Maturing a nanobody against an Acinetobacter immunity protein, one step at a time

The target is an Immunity protein 63 domain-containing protein from Acinetobacter, and the sequence used here may be only one domain of it. The binder is a nanobody, a single antibody domain that meets its target mainly through three loops, CDR1, CDR2 and CDR3. Both chains are numbered sequentially from their first residue, so the binder's numbers do not follow an antibody scheme.

Target sequence: MANSLELESLVNKLISTYLLKGIQPDDLATALFEEEYEEFIITKNRTTDVLVVKLSFFEINDEDISTLHKFRYTYEMSTKTLIKIEQSIGAGKFKIQWDRSIVIQELMSSIGNLISPEDFKKMYLDNLPKDVSSKLYLVA
Starting binder sequence: QVQLQESGGGLVQPGGSLRLSCAASGTDFVIYGMGWYRQAPGKERELVASITGLGSTDYAESVEGRFTISRDNVKNTLYLQMNSLKPEDTAMYYCRDQVLRSWGQGTQVTVSS

Backbone model:
């Protein structure tokens, strides 16, 4: 009973992660009028099917010091799907804030702890919409 | 368009506890980093705690060990558990979507004997 409910929850999260589009560049641009970005840059690479939005703004820390925060939003253009969000603070390196592949890998690992690959395919993959199941086969 | 509604503030004695909630709507809440900010009278808003879309947390030094940020992606709700409250924690508390940079209306926390 408990494993069945946990498995169902994990599978629903996995499907939701595959279907989720994420924040769109025009939604980010709406925030321009409500925030003072220092930069807002969009770059397209049609060969790699990637669009990147770079933006930056200042934040005040608990020592009352203003620090520049930079964000990178990476999209697959053909599907209009957000792939990852990265952030750097001050002179720091970019760190992952969210990454679709990491979320999917973690969910697949948790599912694998509860059900064999054969049973998972039988119970879930073969009964899903083809556009979702084909993407799950690529990571499995 | 994101709407944020804070709740759970109030008057509490030093050493007490409060749990703040921030209900989010109109967003893909599971993806985005979220933060709690506070503003005491005459001071600027300061970041108190943050949590990434992957669940990694960070805290201001003044609250570390006493406050815990968490998120419920099913309910689209951000939480701040505040323990061992001090008079210095008195402020208006705001949640904020780190992506759209939208502010809530705030909830007042007052720590007073």
């Amino acid at each position: 009973m408990a494993n069945s409910l946990e498995l169902e929850s994990l599978v629903n999260k996995l499907i939701s992660t595959y279907l989720l589009k994420g924040i769109q560049p025009d939604d980010l641009a709406t925030a321009l009028f409500e925030e003072e970005y220092e930069e807002f840059i969009i770059t397209k690479n049609r060969t790699t099917d990637v669009l990147v939005v770079k933006l930056s703004f200042f934040e005040i820390n608990d020592e009352d010091i203003s620090t520049l925060h930079k964000f990178r939003y990476t999209y697959e253009m053909s599907t209009k799907t957000l792939i990852k969000i990265e952030q750097s603070i001050g002179a720091g390196k970019f760190k992952i804030q969210w990454d679709r592949s990491i979320v999917i890998q973690e969910l697949m690992s948790s599912i694998g702890n509860l059900i064999s690959p054969e049973d998972f395919k039988k119970m879930y993959l073969d009964n899903l919409p083809k556009d979702v199941s084909s993407k799950l086969y690529l990571v499995a | 368009q994101v709407q944020l509604q804070e709740s759970g503030g109030g008057l509490v004695q030093p050493g007490g506890s409060l749990r703040l909630s921030c209900a989010a709507s109109g967003t893909d809440f599971v993806i985005y980093g979220m933060g709690w900010y506070r503003q005491a009278p005459g001071k600027e808003r300061e970041l108190v705690a943050s949590i990434t879309g992957l669940g990694s947390t960070d805290y201001a030094e003044s609250v570390e060990g006493r406050f815990t940020i968490s998120r419920d992606n099913v309910k689209n709700t951000l939480y701040l558990q505040m323990n061992s409250l001090k008079p210095e924690d008195t402020a208006m508390y705001y949640c904020r979507d780190q992506v759209l940079r939208s502010w809530g209306q705030g909830t007042q926390v007052t720590v007073s004997s």

Everything below is computed: a structure prediction model's view of the interface, not a laboratory assay, supplied the contacts and decided each outcome.

In the starting model, CDR1 lay over a greasy patch, with binder Ile31 against target Leu20 and Trp98, and binder Tyr32 against target Ile23 and Ile85. CDR2 ran beside a target strand, where the backbones of binder Gly53 and Leu54 hydrogen-bonded with the backbone of target Gln97. Leu54 also packed on Trp98 and Ile102. CDR3 brought two positive charges to an acidic area: binder Arg96 paired with target Glu35, and binder Arg101 with Glu35 and Glu59. Each step below was compared with the baseline, meaning the best design so far.

The first step was Gly53Ser + Gln98Glu. Gly53, in CDR2, made the backbone pairing with target Gln97, while Gln98, in CDR3, only grazed target Phe57 and Phe71. Gly53Ser + Gln98Glu on the binder: predicted binding far down vs. the baseline, which stayed as it was. The model no longer placed the binder reliably, so no new contacts can be read. A negative charge facing two aromatic rings may have been part of the trouble.

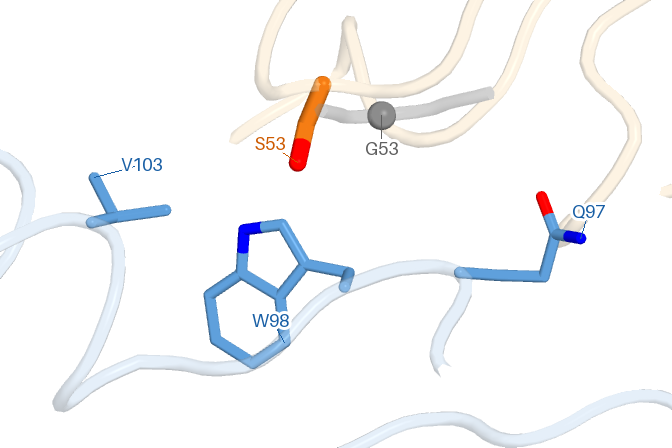
Close-up of Gly53Ser near target Gln97, Trp98 and Val103, with the old side chain in gray, the new one in orange and the target's residues in blue. Only one of the repeated predictions is pictured each time, with dashes for its possible hydrogen bonds; only those that persist from model to model count as bonds in the text.

Next came Ile31Leu + Ser102Arg. Ile31 in CDR1 packed on target Leu20 and Trp98, and Ser102, at the end of CDR3, had no steady contact. There is reason to expect that this pair makes binding to the target neither stronger nor weaker, so the baseline was kept. Leu31 only grazed Trp98, and Arg102 still found no steady partner. Binder Tyr32 gained packing on target Leu82, while Leu54 lost its packing on Gln97. Leucine is as greasy as isoleucine and the same size, which may be why so little changed.

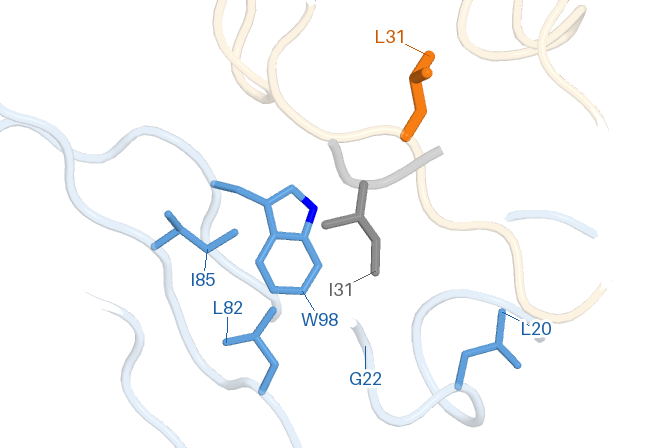
Close-up of Ile31Leu near target Leu20, Gly22, Leu82, Ile85 and Trp98.

The following step was Thr52Leu + Arg101His. Thr52 in CDR2 packed on target Gln97. Arg101 in CDR3 packed on Glu35 and Phe57 and formed salt bridges with Glu35 and Glu59. The complex formed by the target and the binder bearing both changes is predicted to be much looser than with the baseline, which was retained. No dependable pose emerged. Histidine is shorter than arginine and often uncharged, so it was probably a poor match for two acids.

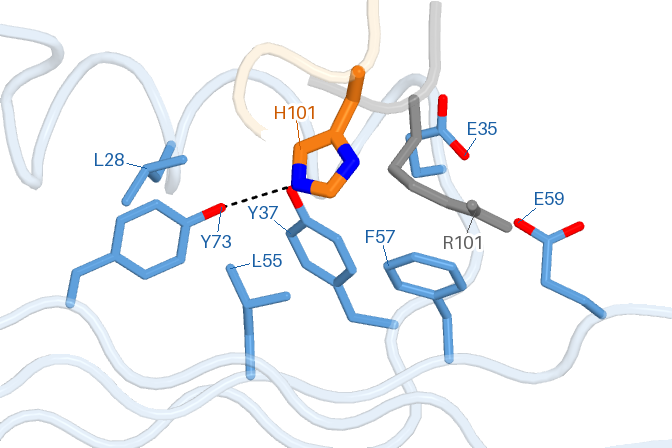
Close-up of Arg101His near target Glu35, Tyr37, Phe57 and Glu59.

Then two neighbors in CDR3 changed together, Gln98Leu + Val99Gln. Gln98 still only grazed Phe57 and Phe71, and Val99 packed on target Ile23 and Tyr73. Gln98Leu + Val99Gln on the binder: predicted binding up vs. the baseline, so this design became the new baseline. Leu98 made no steady contact. Gln99 kept its predecessor's packing, added Ile85, and hydrogen-bonded to Tyr73 and Gln97. A side chain that can both pack and hydrogen-bond plausibly suited this mixed surface.

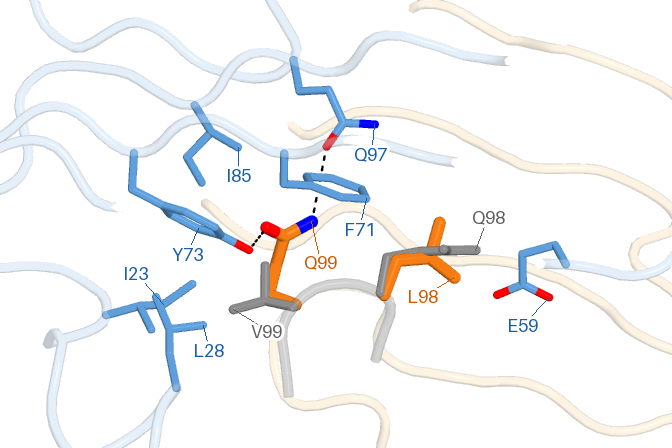
Close-up of Gln98Leu and Val99Gln near target Ile23, Phe71, Tyr73, Ile85 and Gln97.

Ser56Glu + Gln99Ala followed. Ser56 in CDR2 touched nothing steadily, whereas Gln99 held the contacts just described. There is reason to expect that this pair makes binding to the target much weaker, and the baseline did not move. Glu56 also made no steady contact. Ala99 kept only a hydrogen bond from its own backbone to Tyr73. Alanine is probably too small and plain to replace what glutamine did there.

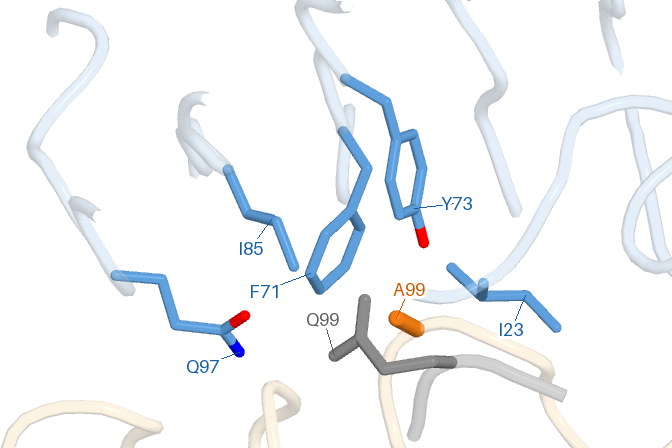
Close-up of Gln99Ala near target Ile23, Phe71, Tyr73, Ile85 and Gln97.

The next step combined Val30Ile + Tyr32His + Leu98Ile. In CDR1, Val30 grazed target Leu20 and Trp98, and Tyr32 packed on Ile23. Leu98 had no steady contact. The complex formed by the target and the binder bearing these three changes is predicted to be tighter than with the baseline, and it took over as the baseline. Ile30 packed on Leu20, His32 stayed against Ile23, and Ile98 settled on Phe71, though Arg101 lost its salt bridge with Glu59. The added greasy contact may have helped, but the three changes cannot be separated.

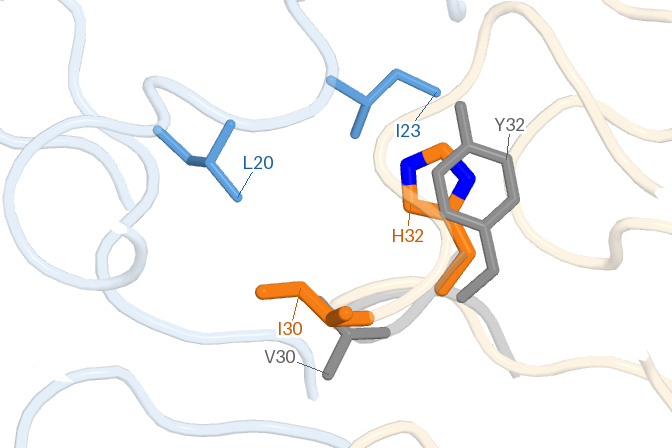
Close-up of Val30Ile and Tyr32His near target Leu20 and Ile23.

Asp28Tyr + His32Phe + Leu100Asp came next. In CDR1, the side chain of Asp28 hydrogen-bonded to the backbone of target Gly22, and His32 packed on Ile23. Leu100 in CDR3 also packed on Ile23. Asp28Tyr + His32Phe + Leu100Asp on the binder: predicted binding far down vs. the baseline, which stood. The new contacts could not be trusted. A charged aspartate in place of a leucine that had packed on isoleucine is one likely cost.

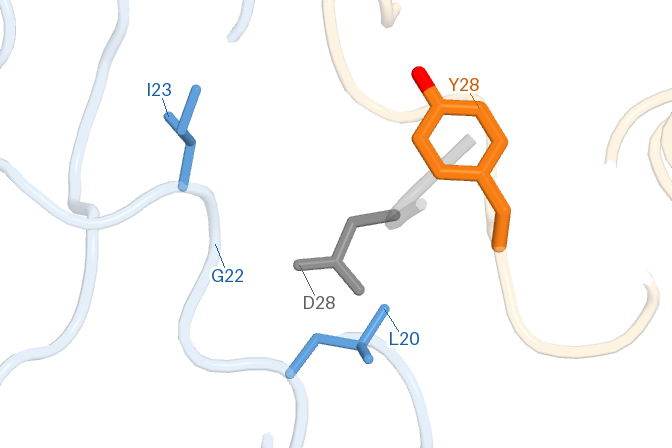
Close-up of Asp28Tyr, laid onto the earlier design's pose, near target Leu20, Gly22 and Ile23.

Another triple step was Ile31Asp + Arg96Phe + Arg101Ala. Ile31 packed on target Leu20 and Trp98. Arg96 now paired with Glu59, and Arg101 paired with Glu35 while packing on Glu35, Tyr37 and Phe57. There is reason to expect that this set makes binding to the target much weaker, so the baseline was unchanged. The model gave no reliable placement. Two positive charges facing acids had gone, which probably mattered.

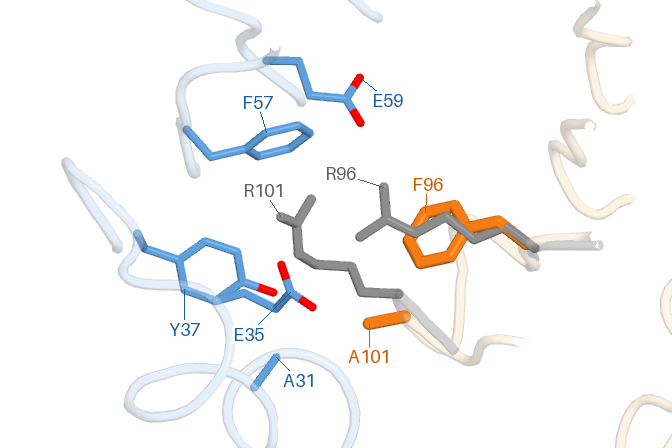
Close-up of Arg101Ala and Arg96Phe, laid onto the earlier design's pose, near target Glu35, Tyr37, Phe57 and Glu59.

Ile30Val + Ile31Val trimmed two CDR1 side chains. Ile30 packed on target Leu20, and Ile31 on Leu20 and Trp98. The complex formed by the target and the binder bearing both changes is predicted to be tighter than with the baseline, and it became the next baseline. Val30 merely grazed Leu20 and Trp98, but Val31 touched Leu20, Ile23 and Trp98. Binder Asp28 now packed on Gly22, and Leu100 moved from Ile23 to Asp27. Slightly smaller side chains may have let the loop fit more closely.

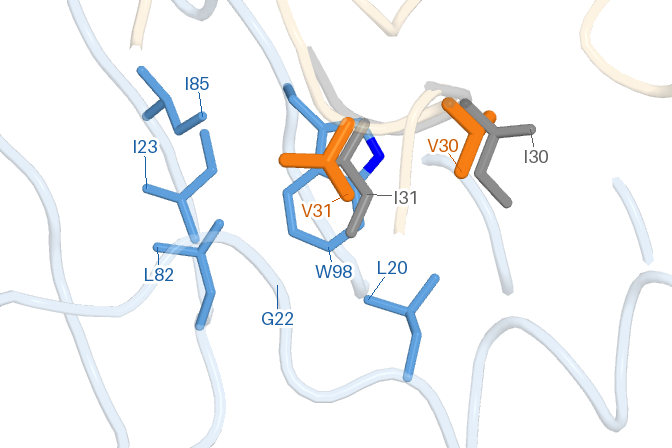
Close-up of Ile31Val and Ile30Val near target Leu20, Gly22, Ile23 and Trp98.

The step after that was His32Tyr + Thr52Ile + Gly53Ser. His32 packed on target Ile23, the side chain of Thr52 hydrogen-bonded to the backbone of Gln97, and Gly53 paired with Gln97 backbone to backbone. His32Tyr + Thr52Ile + Gly53Ser on the binder: predicted binding far down vs. the baseline, which was kept. Tyr32 actually gained contacts, with Gly22, Ile23, Leu82, Ile85 and Trp98, but the whole pose shifted. Ile52 still packed on Gln97, Ser53 only grazed it, and Asp28 lost its hold on Gly22. Isoleucine's side chain cannot hydrogen-bond, which may have contributed.

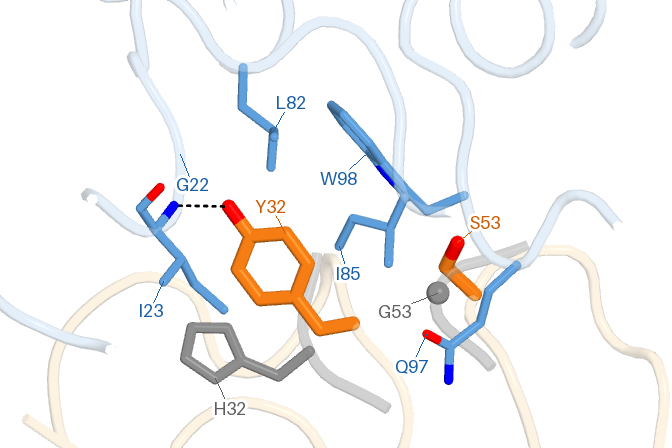
Close-up of His32Tyr and Gly53Ser near target Ile23, Leu82, Ile85, Gln97 and Trp98.

Val31Trp + Gly53Val + Arg101Ile touched all three loops. Val31 sat on target Leu20, Ile23 and Trp98, Gly53 paired with the Gln97 backbone, and Arg101 held Glu35 while packing on Ala31, Tyr37 and Phe57. There is reason to expect that this set makes binding to the target much weaker, and the baseline remained. No trustworthy pose came back. Isoleucine has no charge to offer Glu35, a probable part of the loss.

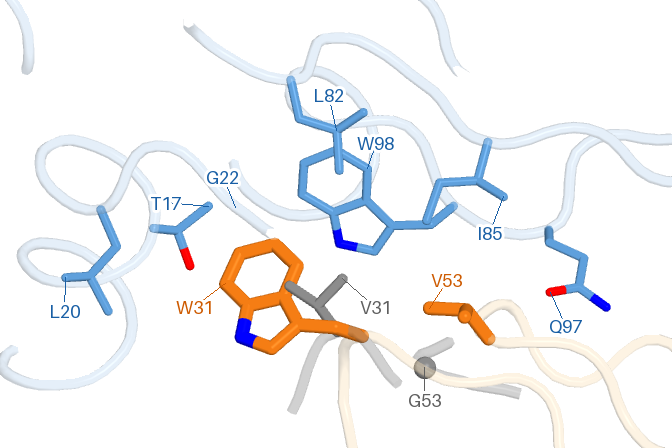
Close-up of Val31Trp and Gly53Val near target Leu20, Gly22, Gln97 and Trp98.

Val31Tyr + Leu54Asn + Arg96Asn was tried next. Val31 made the contacts just given. Leu54 paired with the Gln97 backbone and packed on Gln97, Trp98 and Ile102, and Arg96 paired with Glu59. The complex formed by the target and the binder bearing these changes is predicted to be much looser than with the baseline, which was left alone. Again the new contacts were unreadable. Polar asparagine was probably a poor stand-in for leucine beside Trp98 and Ile102.

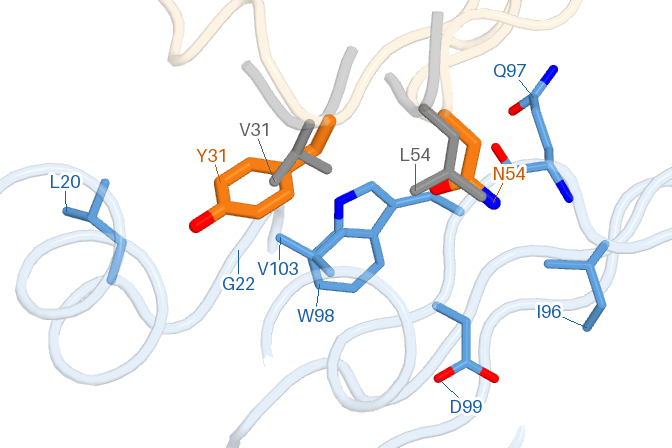
Close-up of Val31Tyr and Leu54Asn near target Leu20, Gln97, Trp98 and Val103.

In Val30Tyr + Leu100Ser, the old Val30 grazed target Leu20 and Trp98, and Leu100 packed on Asp27. Val30Tyr + Leu100Ser on the binder: predicted binding down vs. the baseline, which held. Tyr30 packed on Lys13 and hydrogen-bonded to Thr17, while Ser100 only grazed Ile23. Asp28 lost its hydrogen bond to Gly22, and Val31 its packing on Ile23. The bulk of tyrosine may have disturbed its CDR1 neighbors.

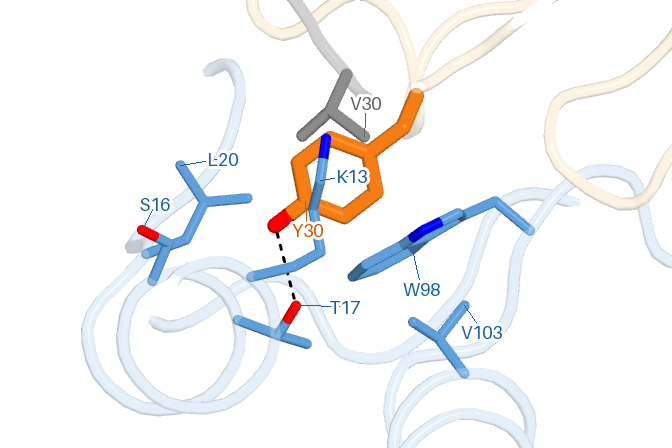
Close-up of Val30Tyr near target Lys13, Thr17, Leu20 and Trp98.

Thr52His + Gly53Ser returned to CDR2, where Thr52 and Gly53 both hydrogen-bonded to the Gln97 backbone, the first by its side chain and the second by its backbone. There is reason to expect that this pair makes binding to the target weaker, so the baseline stayed. His52 only packed on Gln97. The side chain of Ser53 hydrogen-bonded to the Gln97 backbone and packed on Trp98, but Leu54 lost its backbone pairing and Arg96 its salt bridge. Adding a side chain where glycine has none may have upset the backbone pairing.

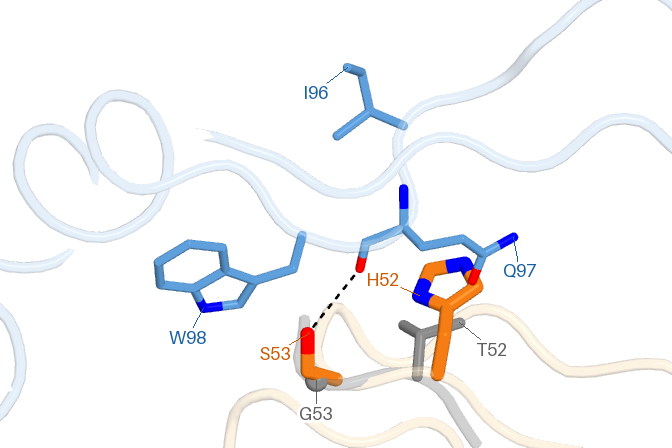
Close-up of Thr52His and Gly53Ser near target Ile96, Gln97 and Trp98.

Thr52Ile + Leu54Ser altered the same loop, replacing Thr52's hydrogen bond donor or acceptor and Leu54's greasy side chain. The complex formed by the target and the binder bearing both changes is predicted to be looser than with the baseline, which was not replaced. Ile52 packed on Gln97 without the hydrogen bond. Ser54 kept the backbone pairing but lost its packing on Gln97, Trp98 and Ile102. Serine is probably too small and polar to fill leucine's place.

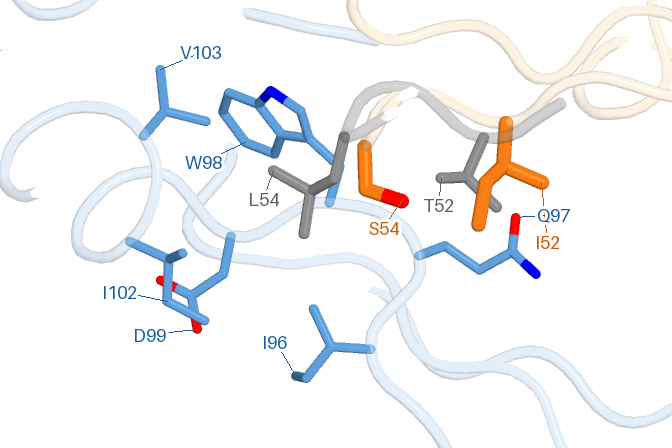
Close-up of Leu54Ser and Thr52Ile near target Gln97, Trp98, Ile102 and Val103.

Thr52Ile + Arg101Gly paired the same Thr52 change with the loss of Arg101, which held Glu35 and packed on Ala31, Tyr37 and Phe57. Thr52Ile + Arg101Gly on the binder: predicted binding far down vs. the baseline, which stood once more. The model settled on no reliable pose. Glycine has no side chain, so it could supply neither the charge nor the packing.

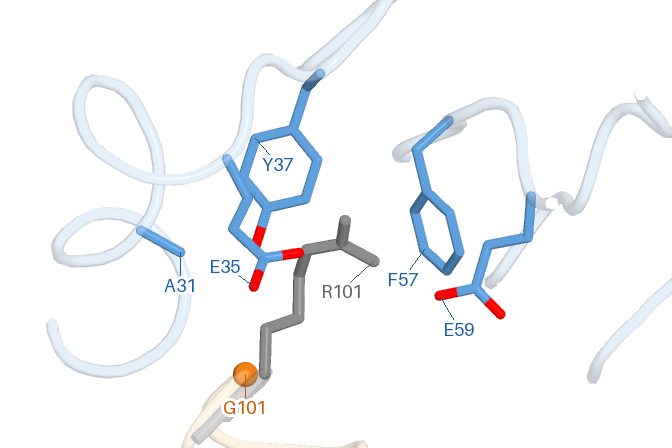
Close-up of Arg101Gly, laid onto the earlier design's pose, near target Ala31, Glu35, Tyr37 and Phe57.

The best design overall was therefore the one reached with Ile30Val + Ile31Val. It differs from the start by Ile31Val + Tyr32His + Gln98Ile + Val99Gln, position 30 having returned to valine, and its predicted binding is far stronger than the start's.

Final binder sequence: QVQLQESGGGLVQPGGSLRLSCAASGTDFVVHGMGWYRQAPGKERELVASITGLGSTDYAESVEGRFTISRDNVKNTLYLQMNSLKPEDTAMYYCRDIQLRSWGQGTQVTVSS

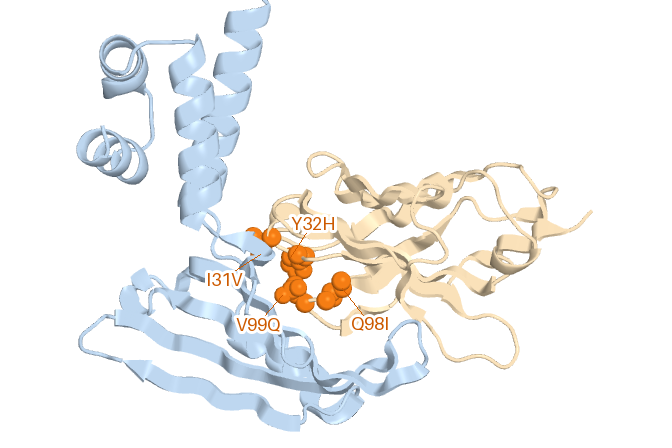
The whole final complex, with the target in pale blue, the binder in pale orange and the side chains that differ from the start as orange spheres.

What does this target want from a binder? Every step combined changes, so these lessons are what the predictions favor, not isolated effects. In CDR3, they favor arginine at 101, facing Glu35: histidine, alanine, isoleucine and glycine all appeared in much weaker designs. Arginine at 96, opposite Glu59, looks similarly worth keeping, as phenylalanine and asparagine fared no better. Position 98 seems to suit a greasy side chain near Phe71, and 99 a glutamine that can pack and hydrogen-bond around Tyr73. Leucine at 100 is best left, since aspartate and serine both came with losses.

In CDR2, the predictions favor threonine at 52, glycine at 53 and leucine at 54, which together hold Gln97 and cover Trp98 and Ile102. Every replacement tried there belonged to a weaker design. In CDR1, a compact greasy residue suits 31: leucine was neutral in its pair, while aspartate, tryptophan and tyrosine came with large losses. Histidine at 32 and aspartate at 28 also belong to the best design. Above all, avoid removing the CDR3 positive charges, crowding glycine 53, or counting contacts as proof of strength, since Tyr32 gained several in a design predicted to bind far more weakly.